# Design review: a minibinder for a bacterial EIIA protein

The target was EIIA 2 of the bacterial phosphoenolpyruvate-dependent sugar phosphotransferase system.

Target sequence: MLSMMEGVKKMASRKIDGILNERLIDLDLVARNKREAIEGLVDRLYEVGNVTDREDFIKDVFEREKEGVTGIGNHIAIPHGKSDAVKATSIAVGRVKDGIPWESLDREPVRVVILFAVRNADTTNVHLKLLSEVAMALADDDTLKRLLETDDKKEIIHLLSQEMN

Starting binder: NKDEEVKAMREIYKRMIELLVEVDEDDDDDEDIEEAEEILEEFREVLQELEEVDEDDDDLYDKLFWALFKLMIRFLLAMRRIIKRRRERQ

Backbone model:
């Protein structure tokens, strides 16, 4: 585990600052299904200015949802979109208290949605840094537990932005 | 750049192999080890496909790249369960 994480960190040496902030976190997301959850998170991306065309980005995300299962287990889903509608690569995090139906590898409802918004023009370093931060966070049971439980948006940012040694 | 991303995924694959070898102690009945082995084989296959993608086929490249990212997360979760269970036996 640790050896693999060091290899990922070597490839992504810059901080992930500005990719996630409190405005992109909704710990009380009101959603009854996948569509409402994605739309709510895209609304936050749009309000911040990181997505410039809501409908185009939502469409891109749903085209990619057709390509595979994005629920990775432990009540977590990691959908993504990559399009010209994204002005700045970022992530949005939503939590739905009671869970929602979502295709998932463990067939459990999803409670936490981590939506990746990827700009077509972004460099390899942005991709690798984003992947490094999220992989480290999601490979840790304590982090998964805190993502489901915390009421503190700053803790969400800390959990997903933790630096590797 | 795509070449750097592919190199990163190749390096990740090598480290996944190293991690699995470190924890594989001849426990044939461990379901998480079997899952990790299956994920590792799928990762290898998808990585081979990614390496062969036409430079102009951005849609296929993105699809395969994100498949590898999801496989990596699944592998790490399986490995974490294995490591945790072995620490509890000690």
């Amino acid at each position: 585990m640790l050896s693999m994480m060091e290899g990922v960190k070597k490839m992504a040496s810059r901080k992930i600052d500005g990719i996630l902030n409190e405005r992109l976190i909704d710990l009380d997301l009101v959603a009854r299904n996948k569509r409402e959850a994605i739309e709510g998170l895209v609304d936050r991306l749009y309000e911040v200015g990181n997505v410039t065309d809501r409908e185009d980005f939502i469409k891109d995300v749903f085209e990619r949802e057709k390509e595979g299962v994005t629920g990775i287990g432990n009540h977590i889903a990691i959908p993504h979109g990559k399009s010209d509608a994204v002005k700045a690569t970022s992530i949005a995090v939503g939590r739905v208290k009671d869970g929602i139906p979502w295709e998932s590898l463990d067939r459990e409802p999803v409670r936490v949605v981590i939506l990746f918004a990827v700009r077509n023009a972004d460099t390899t370093n942005v991709h690798l840094k984003l992947l490094s931060e999220v992989a480290m966070a999601l490979a840790d049971d304590d982090t998964l537990k805190r993502l489901l439980e915390t009421d503190d948006k700053k803790e969400i940012i800390h959990l997903l932005s933790q630096e590797m040694n | 750049n795509k070449d750097e991303e592919v190199k990163a995924m190749r390096e990740i694959y090598k480290r996944m192999i190293e991690l699995l070898v470190e924890v594989d102690e001849d426990d044939d009945d461990d379901e998480d080890i079997e899952e990790a082995e299956e994920i590792l084989e799928e990762f290898r296959e998808v990585l081979q496909e990614l390496e062969e993608v036409d430079e102009d086929d951005d849609d296929l490249y993105d699809k395969l790249f994100w498949a590898l990212f999801k496989l990596m997360i699944r592998f790490l979760l399986a490995m974490r369960r294995i490591i945790k269970r072995r620490r509890e036996r000690q």

All structures and outcomes here were predicted rather than measured, and real binding may differ.

## Along helix 3

Step 1 changed the binder's Glu4 to Lys and Arg80 to Glu, and the variant's predicted grip was looser than before. Glu4 had made no steady contact, whereas Arg80, on helix 3, had formed a salt bridge with target Asp141 and a hydrogen bond to the backbone of Ala139. The variant could not be placed reliably, but a glutamate facing target Asp140 and Asp141 would probably be repelled.

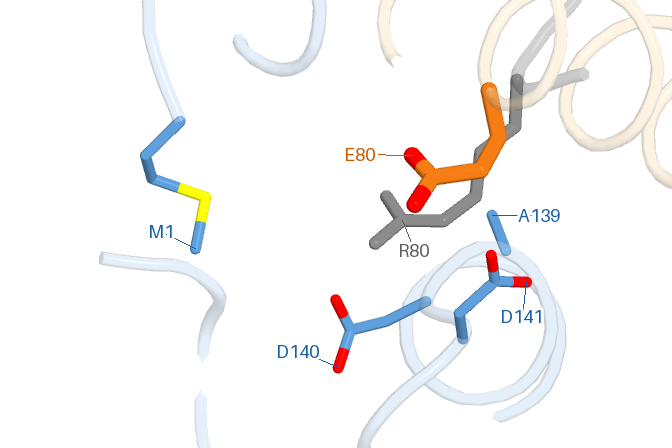
Binder Arg80 to Glu near target Ala139, Asp140 and Asp141, with the old side chain gray, the new one orange and target residues blue. Only one of the repeated predictions is pictured each time, with dashes for its possible hydrogen bonds; only those that persist from model to model count as bonds in the text.

In step 2, introducing Leu19 to Phe and Arg80 to Ile was predicted to weaken binding greatly. Leu19, on helix 1, had rested against target Met1. The binding mode became uncertain, though isoleucine could supply neither the charge nor the hydrogen bond of arginine.

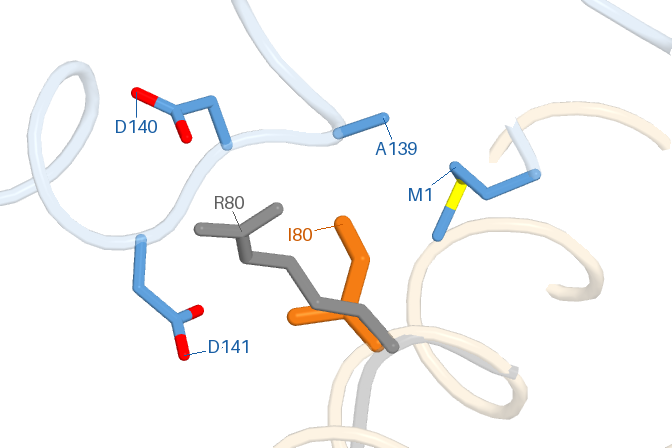
Binder Arg80 to Ile, overlaid on the earlier design's pose, near target Ala139, Asp140 and Asp141.

The step 3 variant, Phe69 to Tyr with Ile83 to Phe, was seemingly a weaker binder when modelled with the target. Phe69 had occupied a hydrophobic patch of target Ile78, Phe116, Leu131 and Val134, while Ile83 had only grazed Met1. No dependable complex emerged, but burying a tyrosine hydroxyl among such nonpolar residues may have been costly.

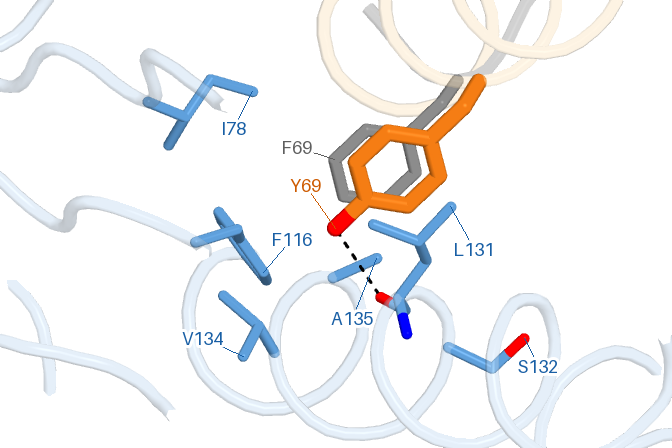
Binder Phe69 to Tyr among target Ile78, Phe116, Leu131 and Val134.

Step 4 made Phe69 to Arg and Met72 to Ser, and the computed grip was far looser. The mutations put a charge at the hydrophobic patch and shortened a side chain that had touched target Met4. Either could have hurt, and the placement was too doubtful to say which. The starting binder remained the parent sequence.

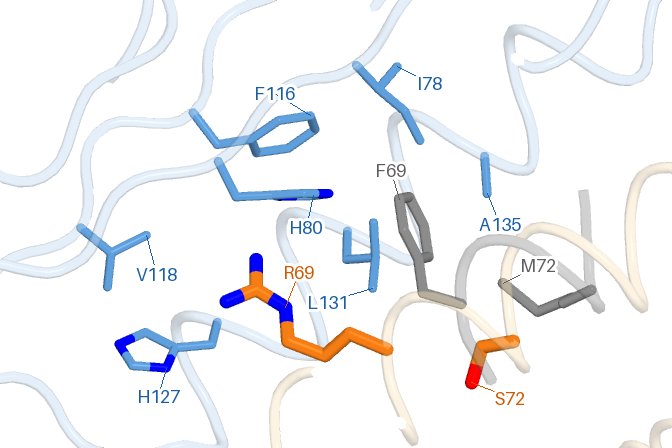
Binder Phe69 to Arg and Met72 to Ser, with target Ile78, Phe116 and Leu131.

## The polar margins

In step 5, introducing Glu5 to Ser and Leu77 to Asp was predicted to improve binding. Glu5, on helix 1, had simply leaned on target Thr124, whereas serine hydrogen-bonded to Thr124 and Asn125. Leu77, on helix 3, had only brushed the target, whereas aspartate hydrogen-bonded to its Asn74. Short polar side chains seemed to suit these polar partners, although their contributions were not separated. Binder Tyr61 also reached target Thr124, and binder Asp62 exchanged Lys82 for Arg64 and His80. This variant became the parent sequence.

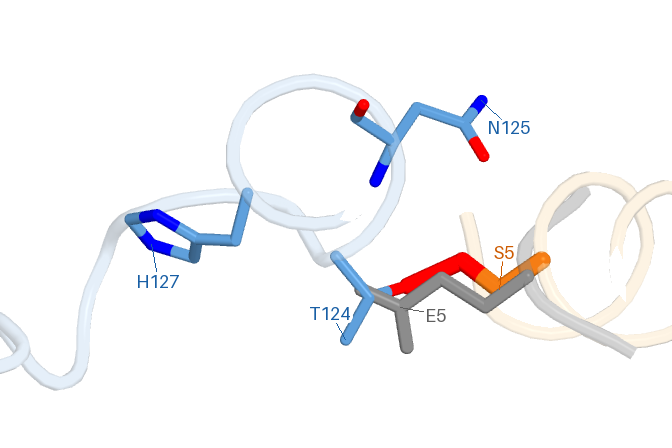
Binder Glu5 to Ser beside target Thr124 and Asn125.

The step 6 variant, Trp66 to Tyr with Arg80 to His, was modelled as a much weaker binder. Trp66 had hydrogen-bonded to target His80 and covered Phe116 and Leu131, while Arg80 had paired with Asp141. The new contacts could not be trusted, but tyrosine offers less surface than tryptophan, and histidine is shorter than arginine and mostly uncharged.

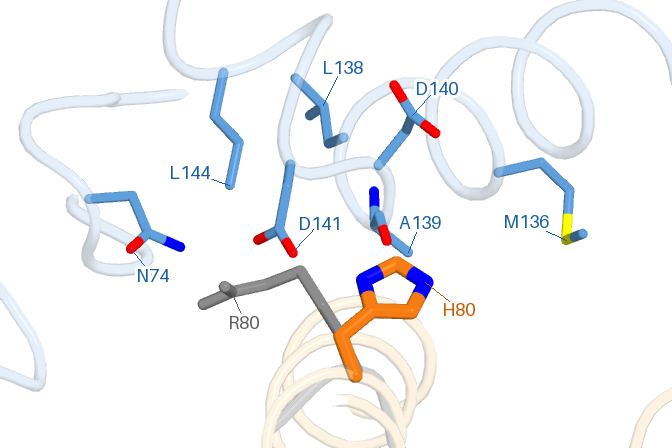
Binder Arg80 to His, superimposed on the earlier design's pose, near target Asp141 and Leu144.

Step 7 changed Glu4 to Trp and Lys63 to Tyr, and the expected grip was looser. Tryptophan spread across target Met11, Ala12, Asn125 and Leu128, but the hydrogen bonds from binder Glu4 and Ser5 to Asn125 disappeared. Tyr63 touched target Glu67, as lysine had, and binder Asp62 returned to Lys82. The added surface apparently did not repay the lost polar contacts.

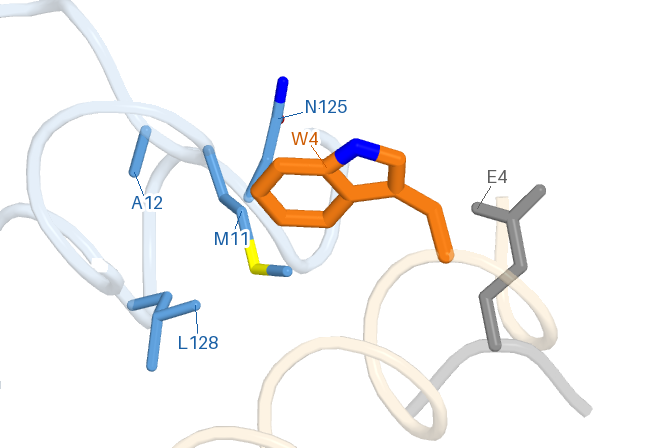
Binder Glu4 to Trp against target Met11, Ala12, Asn125 and Leu128.

## The hydrophobic patch and its neighbours

In step 8, introducing Phe69 to Ala and Lys70 to His was predicted to weaken binding. Phe69 had touched target Ile78, Phe116, Leu131 and Ala135, but alanine reached only Leu131, probably leaving the patch underfilled. His70 stayed against target Ile78 but lost lysine's hydrogen bond to the backbone of target Val69.

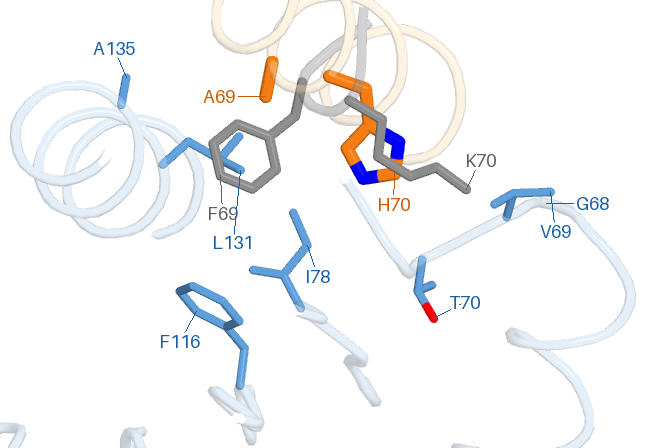
Binder Phe69 to Ala and Lys70 to His, with target Val69, Ile78, Phe116 and Leu131.

The step 9 variant, Ala8 to Phe with Phe69 to Met, also appeared weaker in the model. Ala8, on helix 1, had scarcely reached target Leu128, whereas phenylalanine lay against both Leu128 and Met11. Met69, however, retained only Leu131, suggesting that a flexible hydrophobic chain was a poor substitute for the ring.

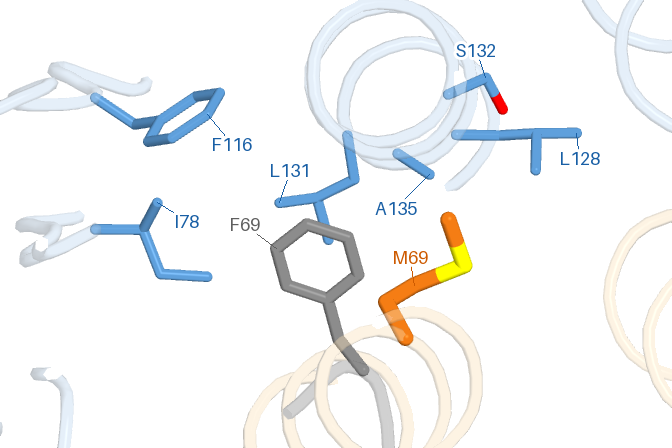
Binder Phe69 to Met near target Ile78, Phe116, Leu131 and Ala135.

Step 10 made Ala8 to Arg and Phe65 to Glu, and the predicted grip loosened. Arg8 rested on target Leu128. Glu65, on helix 3, hydrogen-bonded to target His127 but gave up phenylalanine's contact with Leu128 and Leu131. Binder Ser5, Asp62 and Lys70 also lost hydrogen bonds. Charged residues were probably ill suited to this leucine surface.

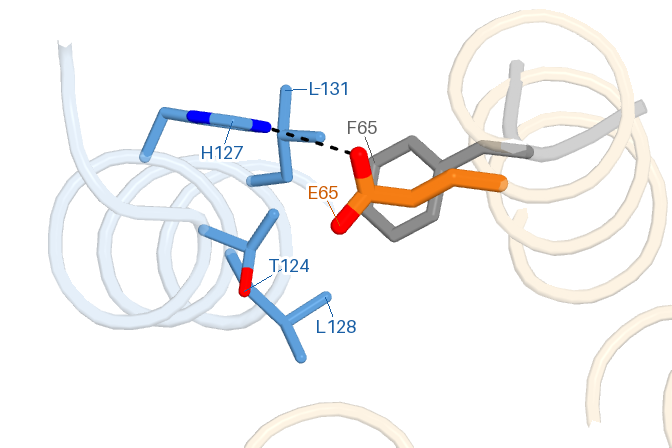
Binder Phe65 to Glu beside target His127, Leu128 and Leu131.

In step 11, introducing Ala8 to Val and Phe69 to Trp was expected to weaken binding sharply. Both mutations added hydrophobic bulk, the first near target Leu128 and the second in the patch Phe69 had filled. Tryptophan may have been too large, but with no reliable placement, contacts could not explain the result.

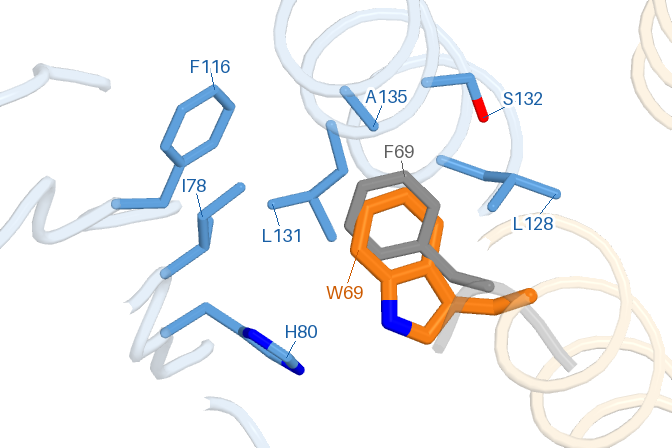
Binder Phe69 to Trp among target Ile78, Phe116, Leu131 and Ala135.

The step 12 variant, Phe69 to Met with Arg80 to His, was modelled as a far weaker binder. It removed both the ring at the patch and the charged partner of target Asp141, and its position was uncertain. Met69 had still allowed a defined complex in step 9, which pointed toward the loss of Arg80, although the accompanying mutations differed.

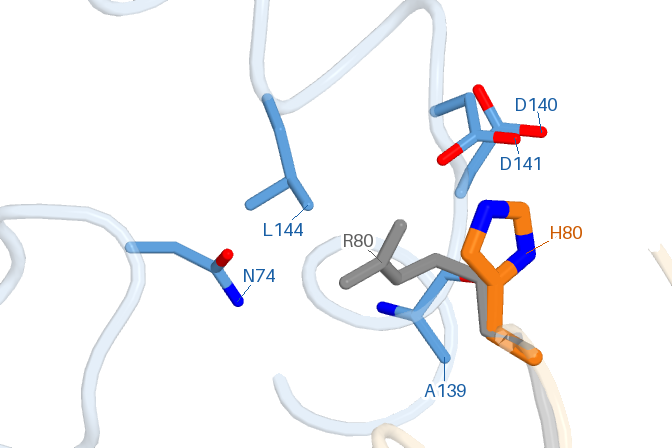
Binder Arg80 to His, laid over the earlier design's pose, near target Asn74, Asp141 and Leu144.

Step 13 changed Phe69 to Leu and Arg80 to Lys, and the computed grip was much looser. Leucine preserved hydrophobicity at the patch and lysine preserved the charge near target Asp141, yet no trustworthy complex formed. The flat ring, arginine's broad hydrogen-bonding head, or both may have mattered. The step 5 design remained the parent sequence.

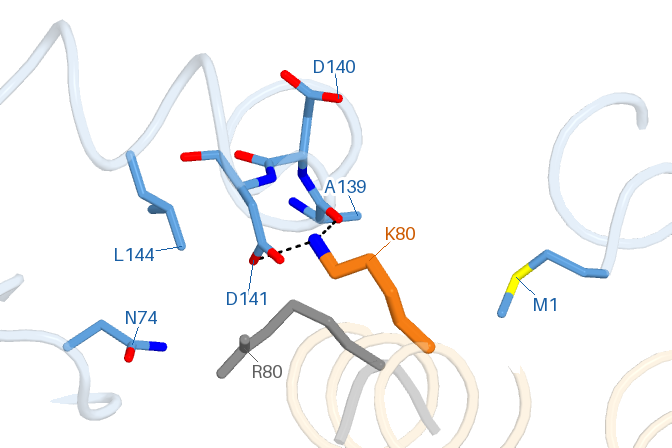
Binder Arg80 to Lys near target Ala139, Asp141 and Leu144.

## Helix 1 and the first half of helix 3

In step 14, introducing Ala8 to Phe and Lys70 to Phe was predicted to improve binding greatly. Where alanine had hardly reached the target, Phe8 met Met11, Leu128 and Ser132. Phe70 gave up lysine's hydrogen bond to target Val69 but extended its contact from Ile78 to Thr70, Ile72 and His80. Binder Glu11 and Leu19 gained contacts with target Met11 and Met1, respectively, while binder Phe69 stayed in the patch but no longer touched Phe116.

Both new rings probably buried surface that had been poorly covered. Neither was tested alone, and Phe8 had not been enough in step 9, when Phe69 was replaced. This variant became the parent sequence.

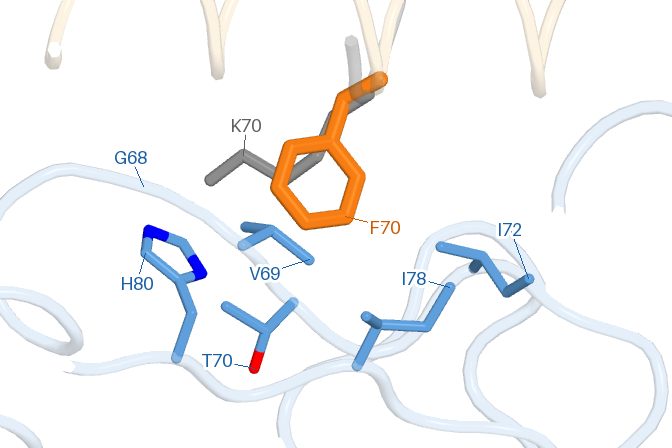
Binder Lys70 to Phe with target Thr70, Ile72, Ile78 and His80.

The step 15 variant, Tyr61 to Phe with Lys63 to Arg, seemed no different as a binder when modelled. Phe61 kept little of tyrosine's contact with target Thr124. Arg63 formed a salt bridge with target Glu67, which lysine had only skimmed, but also approached the positively charged Arg64. These effects may have cancelled, and neither mutation was kept.

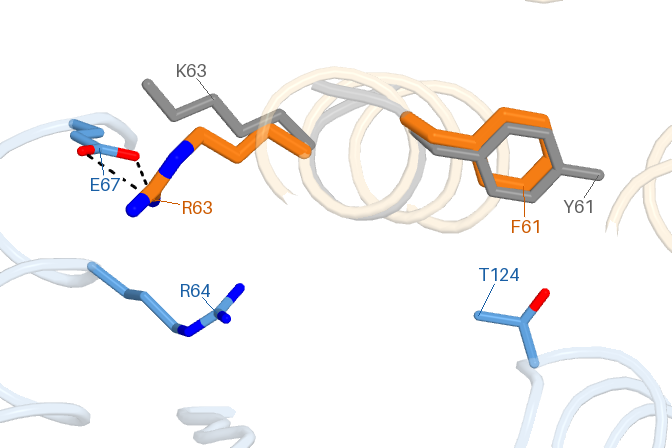
Binder Tyr61 to Phe and Lys63 to Arg near target Arg64, Glu67 and Thr124.

## The whole interface

The best design came from step 14 and carried Glu5 to Ser, Ala8 to Phe, Lys70 to Phe and Leu77 to Asp. Its interface was modelled with confidence, and it was predicted to bind far better than the starting binder.

Final binder: NKDESVKFMREIYKRMIELLVEVDEDDDDDEDIEEAEEILEEFREVLQELEEVDEDDDDLYDKLFWALFFLMIRFLDAMRRIIKRRRERQ

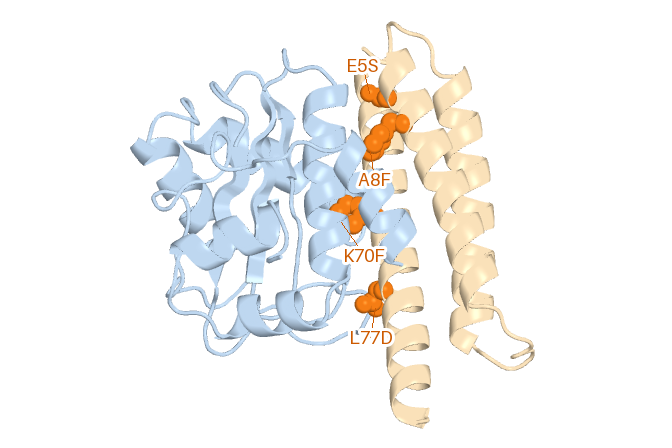
The final complex, with the target pale blue, the binder pale orange and side chains that differ from the start as orange spheres.

## What the target wants

The predictions favored an aromatic centre on binder helix 3: Phe65 against target Leu128, Trp66 against His80, Phe116 and Leu131, and Phe69 against Ile78, Leu131 and Ala135. They also favored the pairing of binder Phe8, against target Met11 and Leu128, with binder Phe70, against Ile72 and Ile78.

Around that centre, they favored matched polar partners: binder Glu4 and Ser5 for target Asn125, Asp77 for target Asn74, and Arg80 for target Asp141.

The predictions argued against replacing binder Phe69 or Arg80, even conservatively. Every such variant fared worse, although each carried a second mutation. They also discouraged charges on the target's leucine surface and bulk that displaced hydrogen bonds to Asn125.